# Reading an antibody interface with a PPC domain-containing protein

The target is a PPC domain-containing protein from Bilateria, possibly a single domain of it.

Target sequence: MAESALKVFPMRLTPGMELRTSLQDFVREKGLKAPFVMTCCGSVTKITLRFAQKPDGGINDIKTFNEHFEITSLVGTFSSELLEGCECHLHITLGRADGSTLSGHLVGDAIIFTTAEVVLGECTDAVFTREFDEATGFDELVVKPRKD

Starting antibody Fv, numbered sequentially along each chain: VH: EVQLVESGGGLVQPGGSLRLSCAASGFTFRKYAMNWVRQAPGKGLEWVGEIKPRTKKLTTHYAESVKGRFTISRDDSKNSLYLQMNSLKTEDTAVYYCARVVAYDSDAEYHKLGFDPWGQGTTVTVSS VL: DIVMTQTPLSLSVTPGQPASISCKSSQSLLNKIGKTDLNWVLQKPGQSPQRLIYEVSKRASGVPDRFSGSGSGTDFTLKISRVEAEDVGVYYCMQLLELTTFGQGTKLEIK

This is the structural model for those sequences.
Amino acid sequence: MAESALKVFPMRLTPGMELRTSLQDFVREKGLKAPFVMTCCGSVTKITLRFAQKPDGGINDIKTFNEHFEITSLVGTFSSELLEGCECHLHITLGRADGSTLSGHLVGDAIIFTTAEVVLGECTDAVFTREFDEATGFDELVVKPRKD
Amino acid sequence: EVQLVESGGGLVQPGGSLRLSCAASGFTFRKYAMNWVRQAPGKGLEWVGEIKPRTKKLTTHYAESVKGRFTISRDDSKNSLYLQMNSLKTEDTAVYYCARVVAYDSDAEYHKLGFDPWGQGTTVTVSS
Amino acid sequence: DIVMTQTPLSLSVTPGQPASISCKSSQSLLNKIGKTDLNWVLQKPGQSPQRLIYEVSKRASGVPDRFSGSGSGTDFTLKISRVEAEDVGVYYCMQLLELTTFGQGTKLEIK
């Protein structure tokens, strides 16, 4: 795949904001074509996750937790395809009050407790799309060179 | 602009068949669940059925009143939605609308934002 | 099927006065991720239906702020703070939690 230059967008999310949709709205509003999460730390009072598929191929669990967590990692990519938000693929790792961790695919509300300090990167020479992949049965990331 | 345009309506006798089409433009059709909704003369809106995107296995669901008689399909390469209506009855007389489920993202199963847009409708009359 | 019941079925309002439409579902419309799948749809005379309100209280693009939605669980309300002539039509509540069902419709007229 082609190399790319990087442009960065630092921001802060404040109490009561929803992490996932706030980032999706920013991507859409700025017209970003190949954005990804460089860093995110902060805290939430609510989180909704989809967990790993069980070995038997059963349905992935989706659970909502109403408790305080430290955000220790958020990773993933976005595409700016024509949807109300944008496509995103985000995984998050959280710390509980007792120091244990919880991780999963971020699919629903993540409500900011005090702050989220976020830096988004954008590959200025690429476009991210999500296209149907016959082998997986899902829309998967496709990285294309940016025209002009 | 985002548009849906229905076609294929007409006059048909009871027991007959008719195929409706809905042409989509201005959005990435393959990513959205699509629906048919009908409205009999002077009556309210009645949901007919849905078809999910390919990432949800093109799963279809139907209202009980049409199950077994109507079939929804889609052709993502042609940005088109179809309604095959068989064994038509006089109570199937209605204006038929196609509608897109507004999705916030591809996880839209849990984050649906209503139907938008709706097409202009196509009239089906089932009469002897 | 989830049954959606609207009251009143007809409403005649003096211009500039408020209007209120009730919608009751036969079961909770709350989904797995904490969103409530309740919508309001407007069909103006001679037109196709159009999206008005989604997720109980969020206005669709271009909908004036005199329209507001509220409610939770099974009881929902659409309010128009000051009715205008352009607001005439039939209002439907609609659920998207389990398949799709509509209320019977409420016809709004200007008196």
């Amino acid at each position: 795949m082609a190399e790319s230059a990087l442009k960065v967008f630092p921001m802060r999310l404040t109490p009561g904001m929803e992490l996932r949709t706030s980032l999706q709205d920013f991507v859409r509003e700025k017209g970003l074509k190949a954005p990804f999460v460089m860093t995110c730390c902060g805290s939430v009072t609510k989180i909704t996750l989809r967990f790993a598929q069980k070995p038997d191929g059963g349905i992935n669990d989706i659970k909502t937790f109403n408790e305080h967590f430290e955000i220790t990692s958020l990773v993933g990519t976005f595409s700016s395809e024509l949807l109300e938000g944008c496509e995103c693929h985000l995984h998050i790792t959280l710390g509980r009050a007792d120091g244990s961790t919880l991780s999963g695919h971020l699919v629903g509300d993540a409500i900011i407790f005090t702050t989220a300090e976020v830096v988004l990167g954008e590959c200025t020479d690429a476009v991210f799309t999500r296209e149907f992949d016959e082998a997986t049965g899902f829309d998967e990331l496709v990285v294309k060179p940016r025209k002009d | 602009e985002v548009q849906l345009v229905e076609s294929g309506g007409g006059l048909v006798q009871p027991g007959g068949s008719l195929r409706l089409s809905c042409a989509a433009s201005g959005f990435t059709f393959r990513k959205y669940a699509m629906n048919w909704v009908r409205q009999a003369p002077g009556k309210g809106l009645e949901w007919v059925g849905e078809i999910k995107p390919r990432t949800k296995k093109l799963t279809t669901h139907y209202a009980e009143s049409v199950k077994g008689r109507f079939t929804i399909s889609r052709d993502d390469s042609k940005n088109s939605l179809y309604l095959q209506m068989n064994s038509l009855k006089t109570e199937d007389t209605a204006v038929y609308y196609c509608a897109r489920v507004v999705a916030y993202d591809s996880d839209a199963e849990y984050h649906k934002l209503g139907f938008d847009p709706w097409g202009q409708g196509t009239t089906v009359t089932v009469s002897s | 099927d989830i049954v959606m019941t609207q009251t009143p079925l007809s409403l005649s309002v003096t211009p500039g006065q408020p209007a209120s439409i009730s919608c009751k579902s036969s079961q909770s419309l709350l989904n797995k991720i904490g969103k409530t799948d309740l919508n309001w749809v407007l069909q103006k005379p001679g037109q196709s239906p159009q999206r008005l309100i989604y997720e109980v209280s969020k206005r669709a693009s271009g909908v004036p702020d005199r329209f507001s939605g509220s409610g939770s669980g099974t009881d929902f309300t659409l309010k128009i703070s000051r009715v205008e002539a352009e607001d005439v039509g039939v209002y439907y509540c609609m659920q998207l939690l389990e398949l799709t069902t509509f209320g019977q419709g409420t016809k709004l007229e200007i008196k």

All structures and outcomes here come from prediction, not from measurements of binding.

## 1. VH Arg54→Ser + VH Asp105→Arg

VH Arg54, in CDR-H2, lies against target Phe132 and forms a salt bridge with Glu134. VH Asp105, in CDR-H3, pairs with Arg20 and hydrogen-bonds to Gln24 on a target helix.

By the model, the mutant is far less likely to bind than its parent, the starting design, and is dropped. It has no reliable pose. An arginine facing target Arg20 may be repelled, but the two mutations cannot be judged separately.

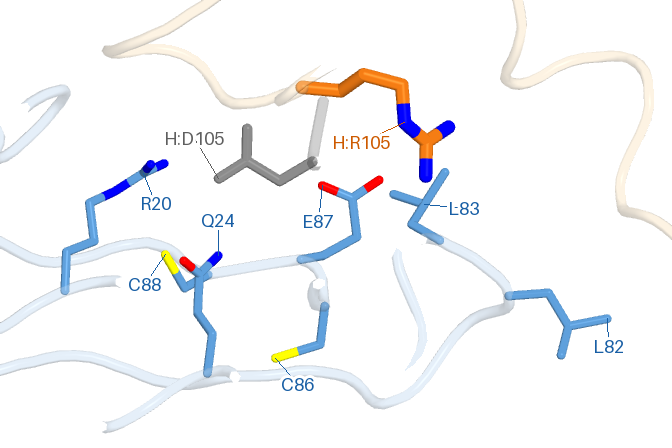
VH Asp105→Arg overlaid on the parent's pose near target Arg20, Gln24 and Glu87, with the old side chain gray, the new one orange and target residues blue. Here and below, any dashes link polar atoms that lie close in one sampled model; a bond that most other predictions lack is treated as absent in the text.

## 2. VH Arg54→Ile

Here the arginine contacting target Phe132 and Glu134 is replaced alone, by a branched hydrophobic residue.

The predicted chance of binding is about the same, and the parent stays. VH Ile54 still rests on target Phe132 but makes no salt bridge, which suggests that nonpolar contact with the ring is enough here.

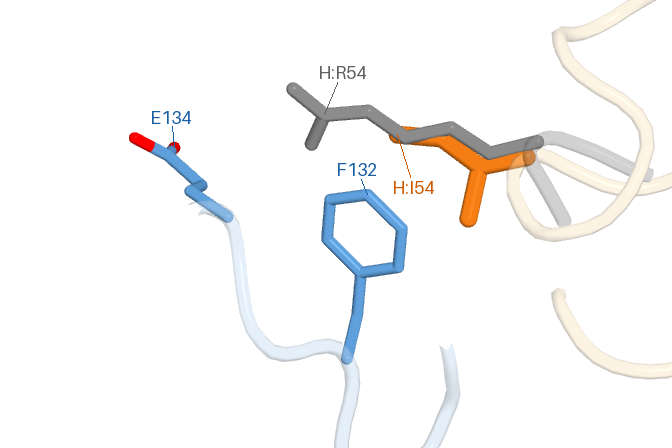
VH Arg54→Ile beside target Phe132 and Glu134.

## 3. VH Lys31→His

VH Lys31, in CDR-H1, forms salt bridges with target Glu81, Glu87 and Asp139, and hydrogen-bonds to the backbone of target Arg130.

The model finds this mutant much less likely to bind and cannot place it with confidence, so lysine stays. Histidine is shorter and mostly uncharged at neutral pH, so it probably cannot satisfy this acidic cluster.

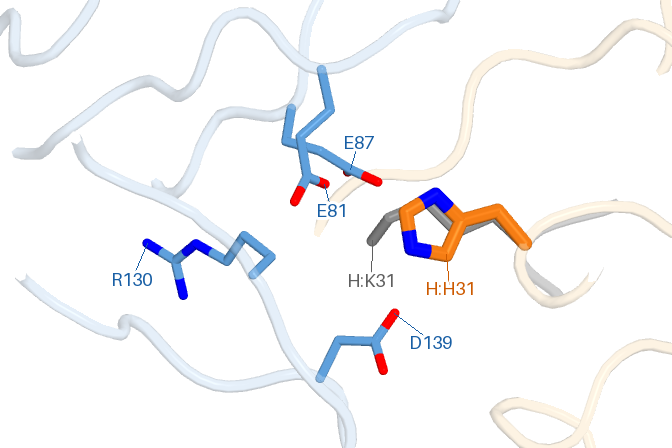
VH Lys31→His overlaid on the parent's pose, among target Glu81, Glu87, Arg130 and Asp139.

## 4. VH Arg30→Ser

The neighboring VH Arg30 also pairs with target Asp139 and hydrogen-bonds to the backbone of target Arg130, both in strands.

Binding becomes far less likely in the prediction, and the parent is kept. No dependable pose emerges, but serine presumably lacks the reach and charge for these contacts.

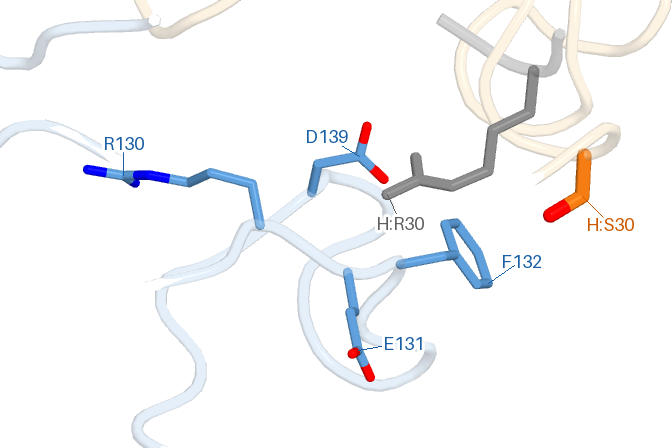
VH Arg30→Ser near target Arg130, Glu131, Phe132 and Asp139.

## 5. VH Arg30→Lys

The same arginine, partner to target Asp139 and Arg130, is exchanged for another positively charged residue.

This mutant is less likely to bind, by the model, and is set aside. VH Lys30 makes no lasting contact. VH Tyr32 shifts from target Leu83 to Leu82, and CDR-H3 loses hydrogen bonds to the backbone of target Glu84 and Thr21. Charge alone seems insufficient: the site probably uses arginine's longer reach and broad guanidinium group.

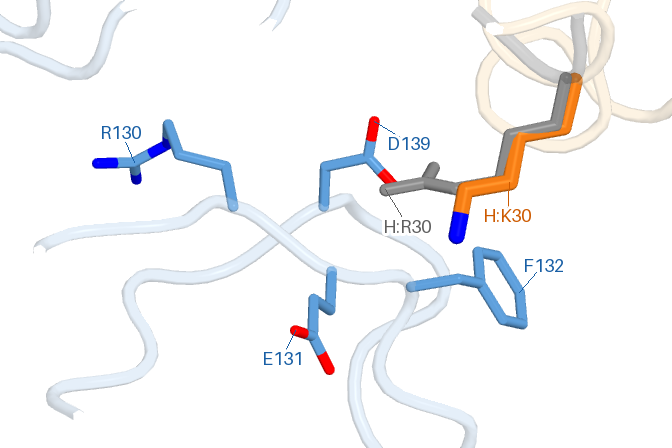
VH Arg30→Lys with target Arg130, Glu131, Phe132 and Asp139.

## 6. VH Arg54→Glu

This mutation reverses the charge of the residue touching target Phe132 and Glu134.

The model rates the mutant far less likely to bind, with no trustworthy pose, and the parent stands. Since isoleucine is tolerated, the missing salt bridge is an unlikely cause. Repulsion from target Glu134 fits better.

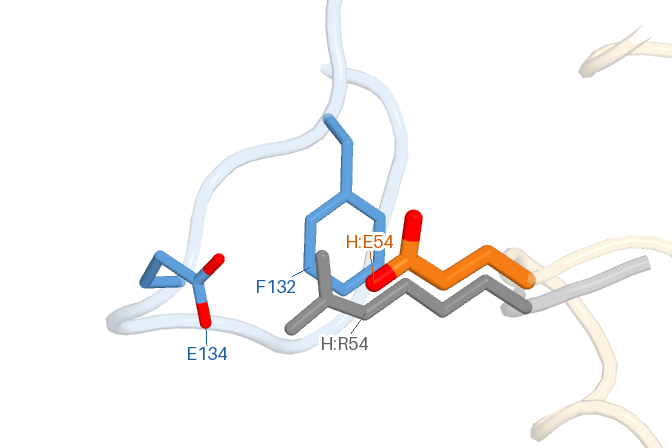
VH Arg54→Glu superposed on the parent's pose beside target Phe132 and Glu134.

## 7. VH Thr28→Asp

VH Thr28, in CDR-H1, only grazes Leu82 in a target loop.

The modelled likelihood of binding falls sharply, so threonine is retained. The mutant has no reliable pose, and so slight a contact does not explain the loss. A negative charge may be unwelcome near this acidic loop.

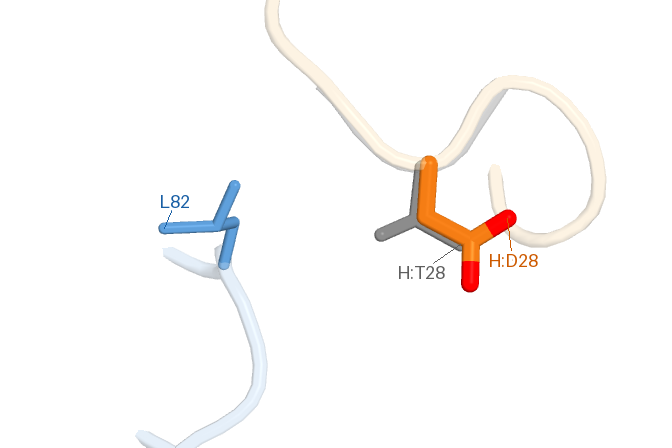
VH Thr28→Asp overlaid on the parent's pose next to target Leu82.

## 8. VH Lys31→Asn + VH Ser106→Lys

VH Lys31 engages target Glu81, Glu87, Asp139 and the Arg130 backbone. VH Ser106, in CDR-H3, hydrogen-bonds to target Glu87 through its backbone and side chain.

Predicted to be much less likely to bind, this mutant cannot be placed reliably and is discarded. Losing VH Lys31 is a plausible cause, given mutant 3, although the larger residue at VH position 106 may also contribute.

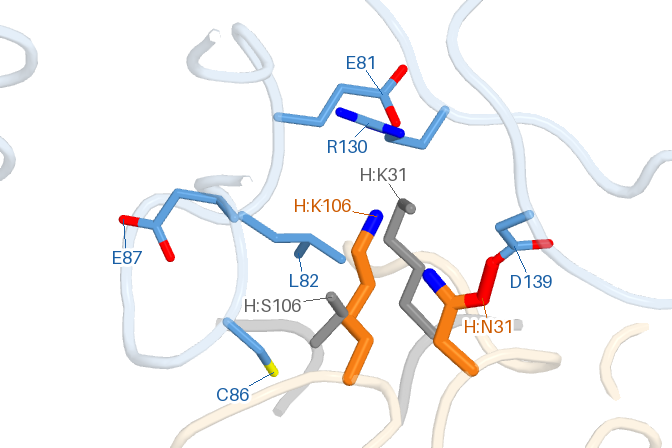
VH Lys31→Asn + VH Ser106→Lys near target Glu81, Glu87, Arg130 and Asp139.

## 9. VH Arg54→Pro + VH Val102→Leu

VH Arg54 contacts target Phe132 and Glu134, while VH Val102, in CDR-H3, sits against target Glu84.

By the model, the pair makes binding less likely, and neither mutation is kept. The pose is uncertain. Proline could distort CDR-H2, or leucine could crowd the target loop.

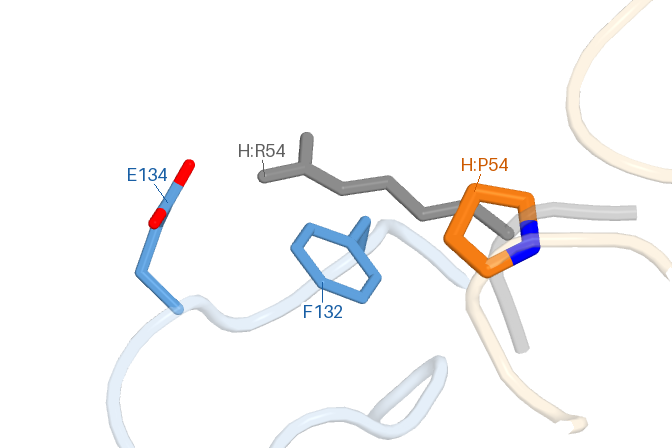
VH Arg54→Pro beside target Phe132 and Glu134.

## 10. VH Asp105→Gly

This mutation removes the CDR-H3 side chain that pairs with target Arg20 and hydrogen-bonds to Gln24.

The mutant is more likely to bind, by the model, and becomes the parent. VH Gly105 merely brushes target Glu87, but nearby contacts rearrange. VH His111 now touches and hydrogen-bonds to target Arg20, and VH Asp107 hydrogen-bonds to target His105. VH Ala103 loses its backbone bond to target Glu84, and VH Tyr104 leaves target Thr21. Glycine's flexibility may let the loop settle more favorably overall.

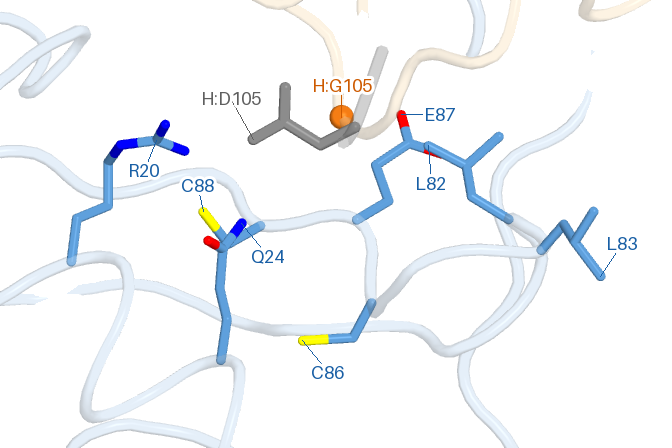
VH Asp105→Gly with target Arg20, Gln24 and Glu87.

## 11. VH Tyr32→Met + VL Tyr54→Arg

In the current parent, VH Tyr32 of CDR-H1 makes only light contact with target Leu83. The framework residue VL Tyr54 just reaches target Glu84.

The model judges the mutant less likely to bind, so both tyrosines stay. VH Met32 rests against target Leu83 and VL Arg54 pairs with target Glu84, but the pose shifts. CDR-H3 gains packing against target Phe138, Arg50 and His105, while losing its Ile62 contact and its hydrogen bond to His105. VH Lys31 also loses its salt bridge to target Asp139. The local gains apparently fail to offset this wider disturbance.

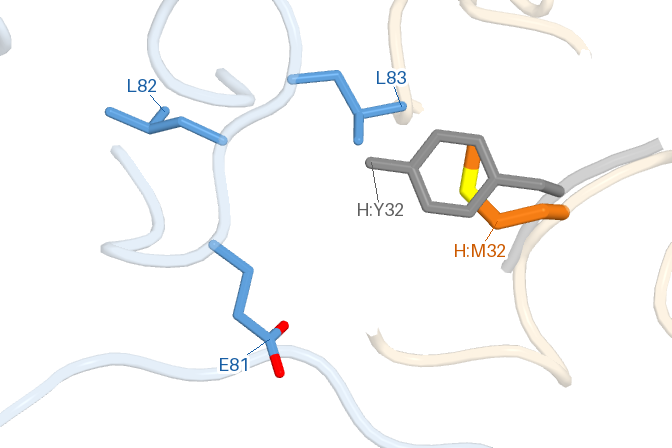
VH Tyr32→Met near target Glu81, Leu82 and Leu83.

## 12. VH Arg30→Ser + VH Lys31→Arg

Both original residues engage target Asp139 and the Arg130 backbone. VH Arg30 also touches target Glu131, and VH Lys31 pairs with target Glu81 and Glu87.

Binding is predicted to be far less likely, with no dependable pose, and the parent is unchanged. VH Arg30→Ser alone is damaging in mutant 4, and an arginine next door evidently does not rescue it.

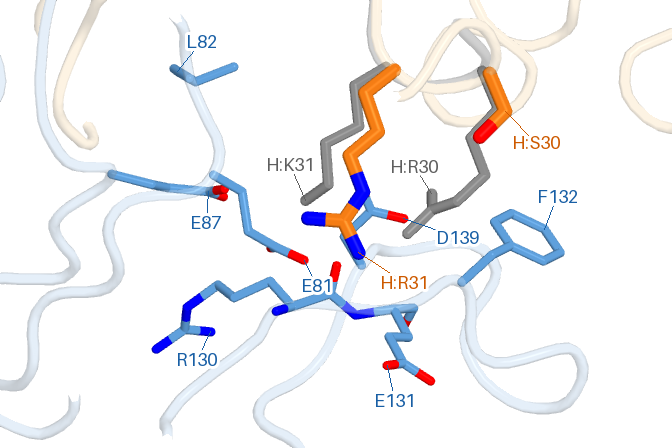
VH Arg30→Ser + VH Lys31→Arg overlaid on the parent's pose near target Glu81, Glu87, Arg130 and Asp139.

## 13. VH Ala103→Gly + VL Gly34→Glu

Neither VH Ala103, in CDR-H3, nor VL Gly34, in CDR-L1, has a consistent target contact in the parent.

The model finds this mutant more likely to bind, and both mutations carry forward. VL Glu34 forms a salt bridge with Lys46 and lies against Thr64, both in target strands. VH Gly103 makes no stable contact, and VH Arg30 stops touching target Glu131. The new charge pair is a plausible reason, but added CDR-H3 flexibility could matter too.

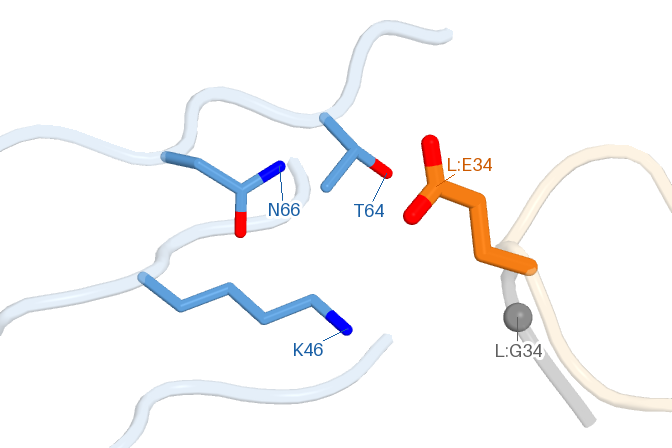
VL Gly34→Glu with target Lys46, Thr64 and Asn66.

## 14. VH Tyr104→Asp + VL Ile33→Val

VH Tyr104, in CDR-H3, now lies against target Glu81, Gly85 and Glu87 and hydrogen-bonds to the Gly85 backbone. VL Ile33, in CDR-L1, touches target Thr48.

By the model, the mutant is about as likely to bind as the parent, which is retained. VH Asp104 pairs with target Arg20 and hydrogen-bonds to Gln24, while VL Val33 touches target Thr48 and Val107. The new contacts may roughly balance those given up.

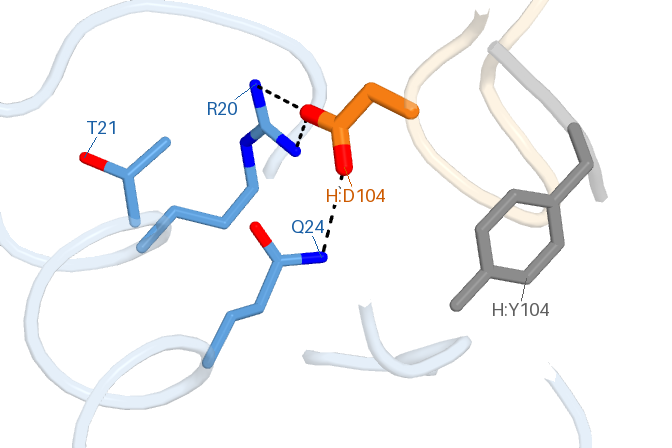
VH Tyr104→Asp near target Arg20, Thr21 and Gln24, with the parent overlaid on the mutant's pose.

## 15. VH Arg100→Ile + VH Asp107→Phe

Both CDR-H3 residues form salt bridges in the parent, VH Arg100 with target Glu84 and VH Asp107 with target Arg20.

Binding is more likely in the prediction, and the mutant replaces the parent. VH Phe107 packs against target His105, while VH Ile100 only skims target Leu83. That leucine also gains contacts from VH Val2 and VH Phe27, and its backbone hydrogen-bonds to VH Tyr32. VH Tyr104 leaves target Glu87, and VL Glu34 loses its salt bridge to target Lys46. Better nonpolar packing may outweigh the lost charge pairs, though neither mutation can be credited alone.

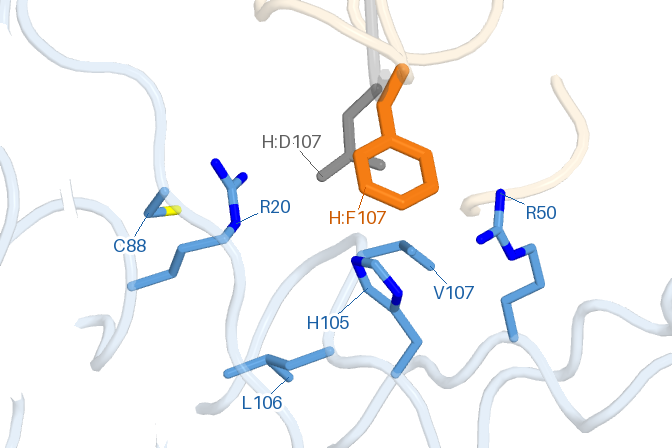
VH Asp107→Phe among target Arg20, Arg50 and His105.

## What the target wants from a binder

The best design overall is mutant 15, carrying VH Arg100→Ile + VH Ala103→Gly + VH Asp105→Gly + VH Asp107→Phe + VL Gly34→Glu. By the model it is far more likely to bind than the starting design, although confidence in its interface is only moderate.

Final sequence: VH: EVQLVESGGGLVQPGGSLRLSCAASGFTFRKYAMNWVRQAPGKGLEWVGEIKPRTKKLTTHYAESVKGRFTISRDDSKNSLYLQMNSLKTEDTAVYYCAIVVGYGSFAEYHKLGFDPWGQGTTVTVSS VL: DIVMTQTPLSLSVTPGQPASISCKSSQSLLNKIEKTDLNWVLQKPGQSPQRLIYEVSKRASGVPDRFSGSGSGTDFTLKISRVEAEDVGVYYCMQLLELTTFGQGTKLEIK

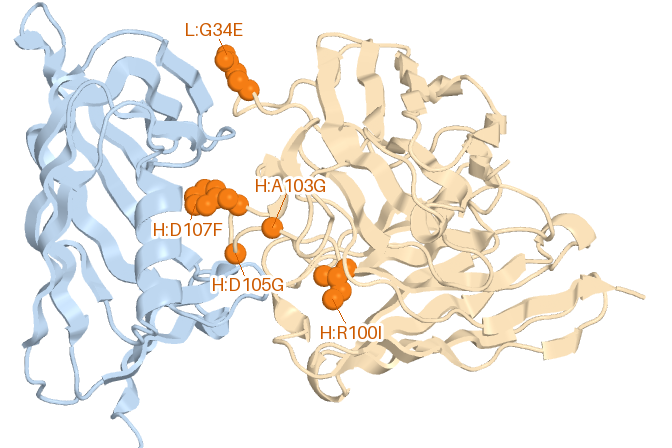
The final complex, with the target pale blue, the binder pale orange and side chains that differ from the start as orange spheres.

The predictions most clearly favor arginine at VH 30 and lysine at VH 31, facing the target's acidic patch around Glu87 and Asp139 and its Arg130 backbone. VH 54 accepts arginine or isoleucine, either of which can lie against target Phe132.

In CDR-H3, the predictions favor glycine at VH 105. With evidence only from paired mutations, they also favor VH Gly103, VH Ile100 and an aromatic VH Phe107 against target His105. Nonpolar and aromatic side chains at VH 2, 27 and 32 gather around target Leu83. The light chain adds VL Ile33 against target Thr48, VL Glu34 against target Thr64, and VL Lys35 paired with target Asp109.

The predictions argue against replacing the basic pair in CDR-H1, placing acidic residues at VH 28 or 54, and gaining local contacts at the cost of the existing pose. Salt bridges need judging individually: those in CDR-H1 appear central, whereas several in CDR-H2 and CDR-H3 appear dispensable.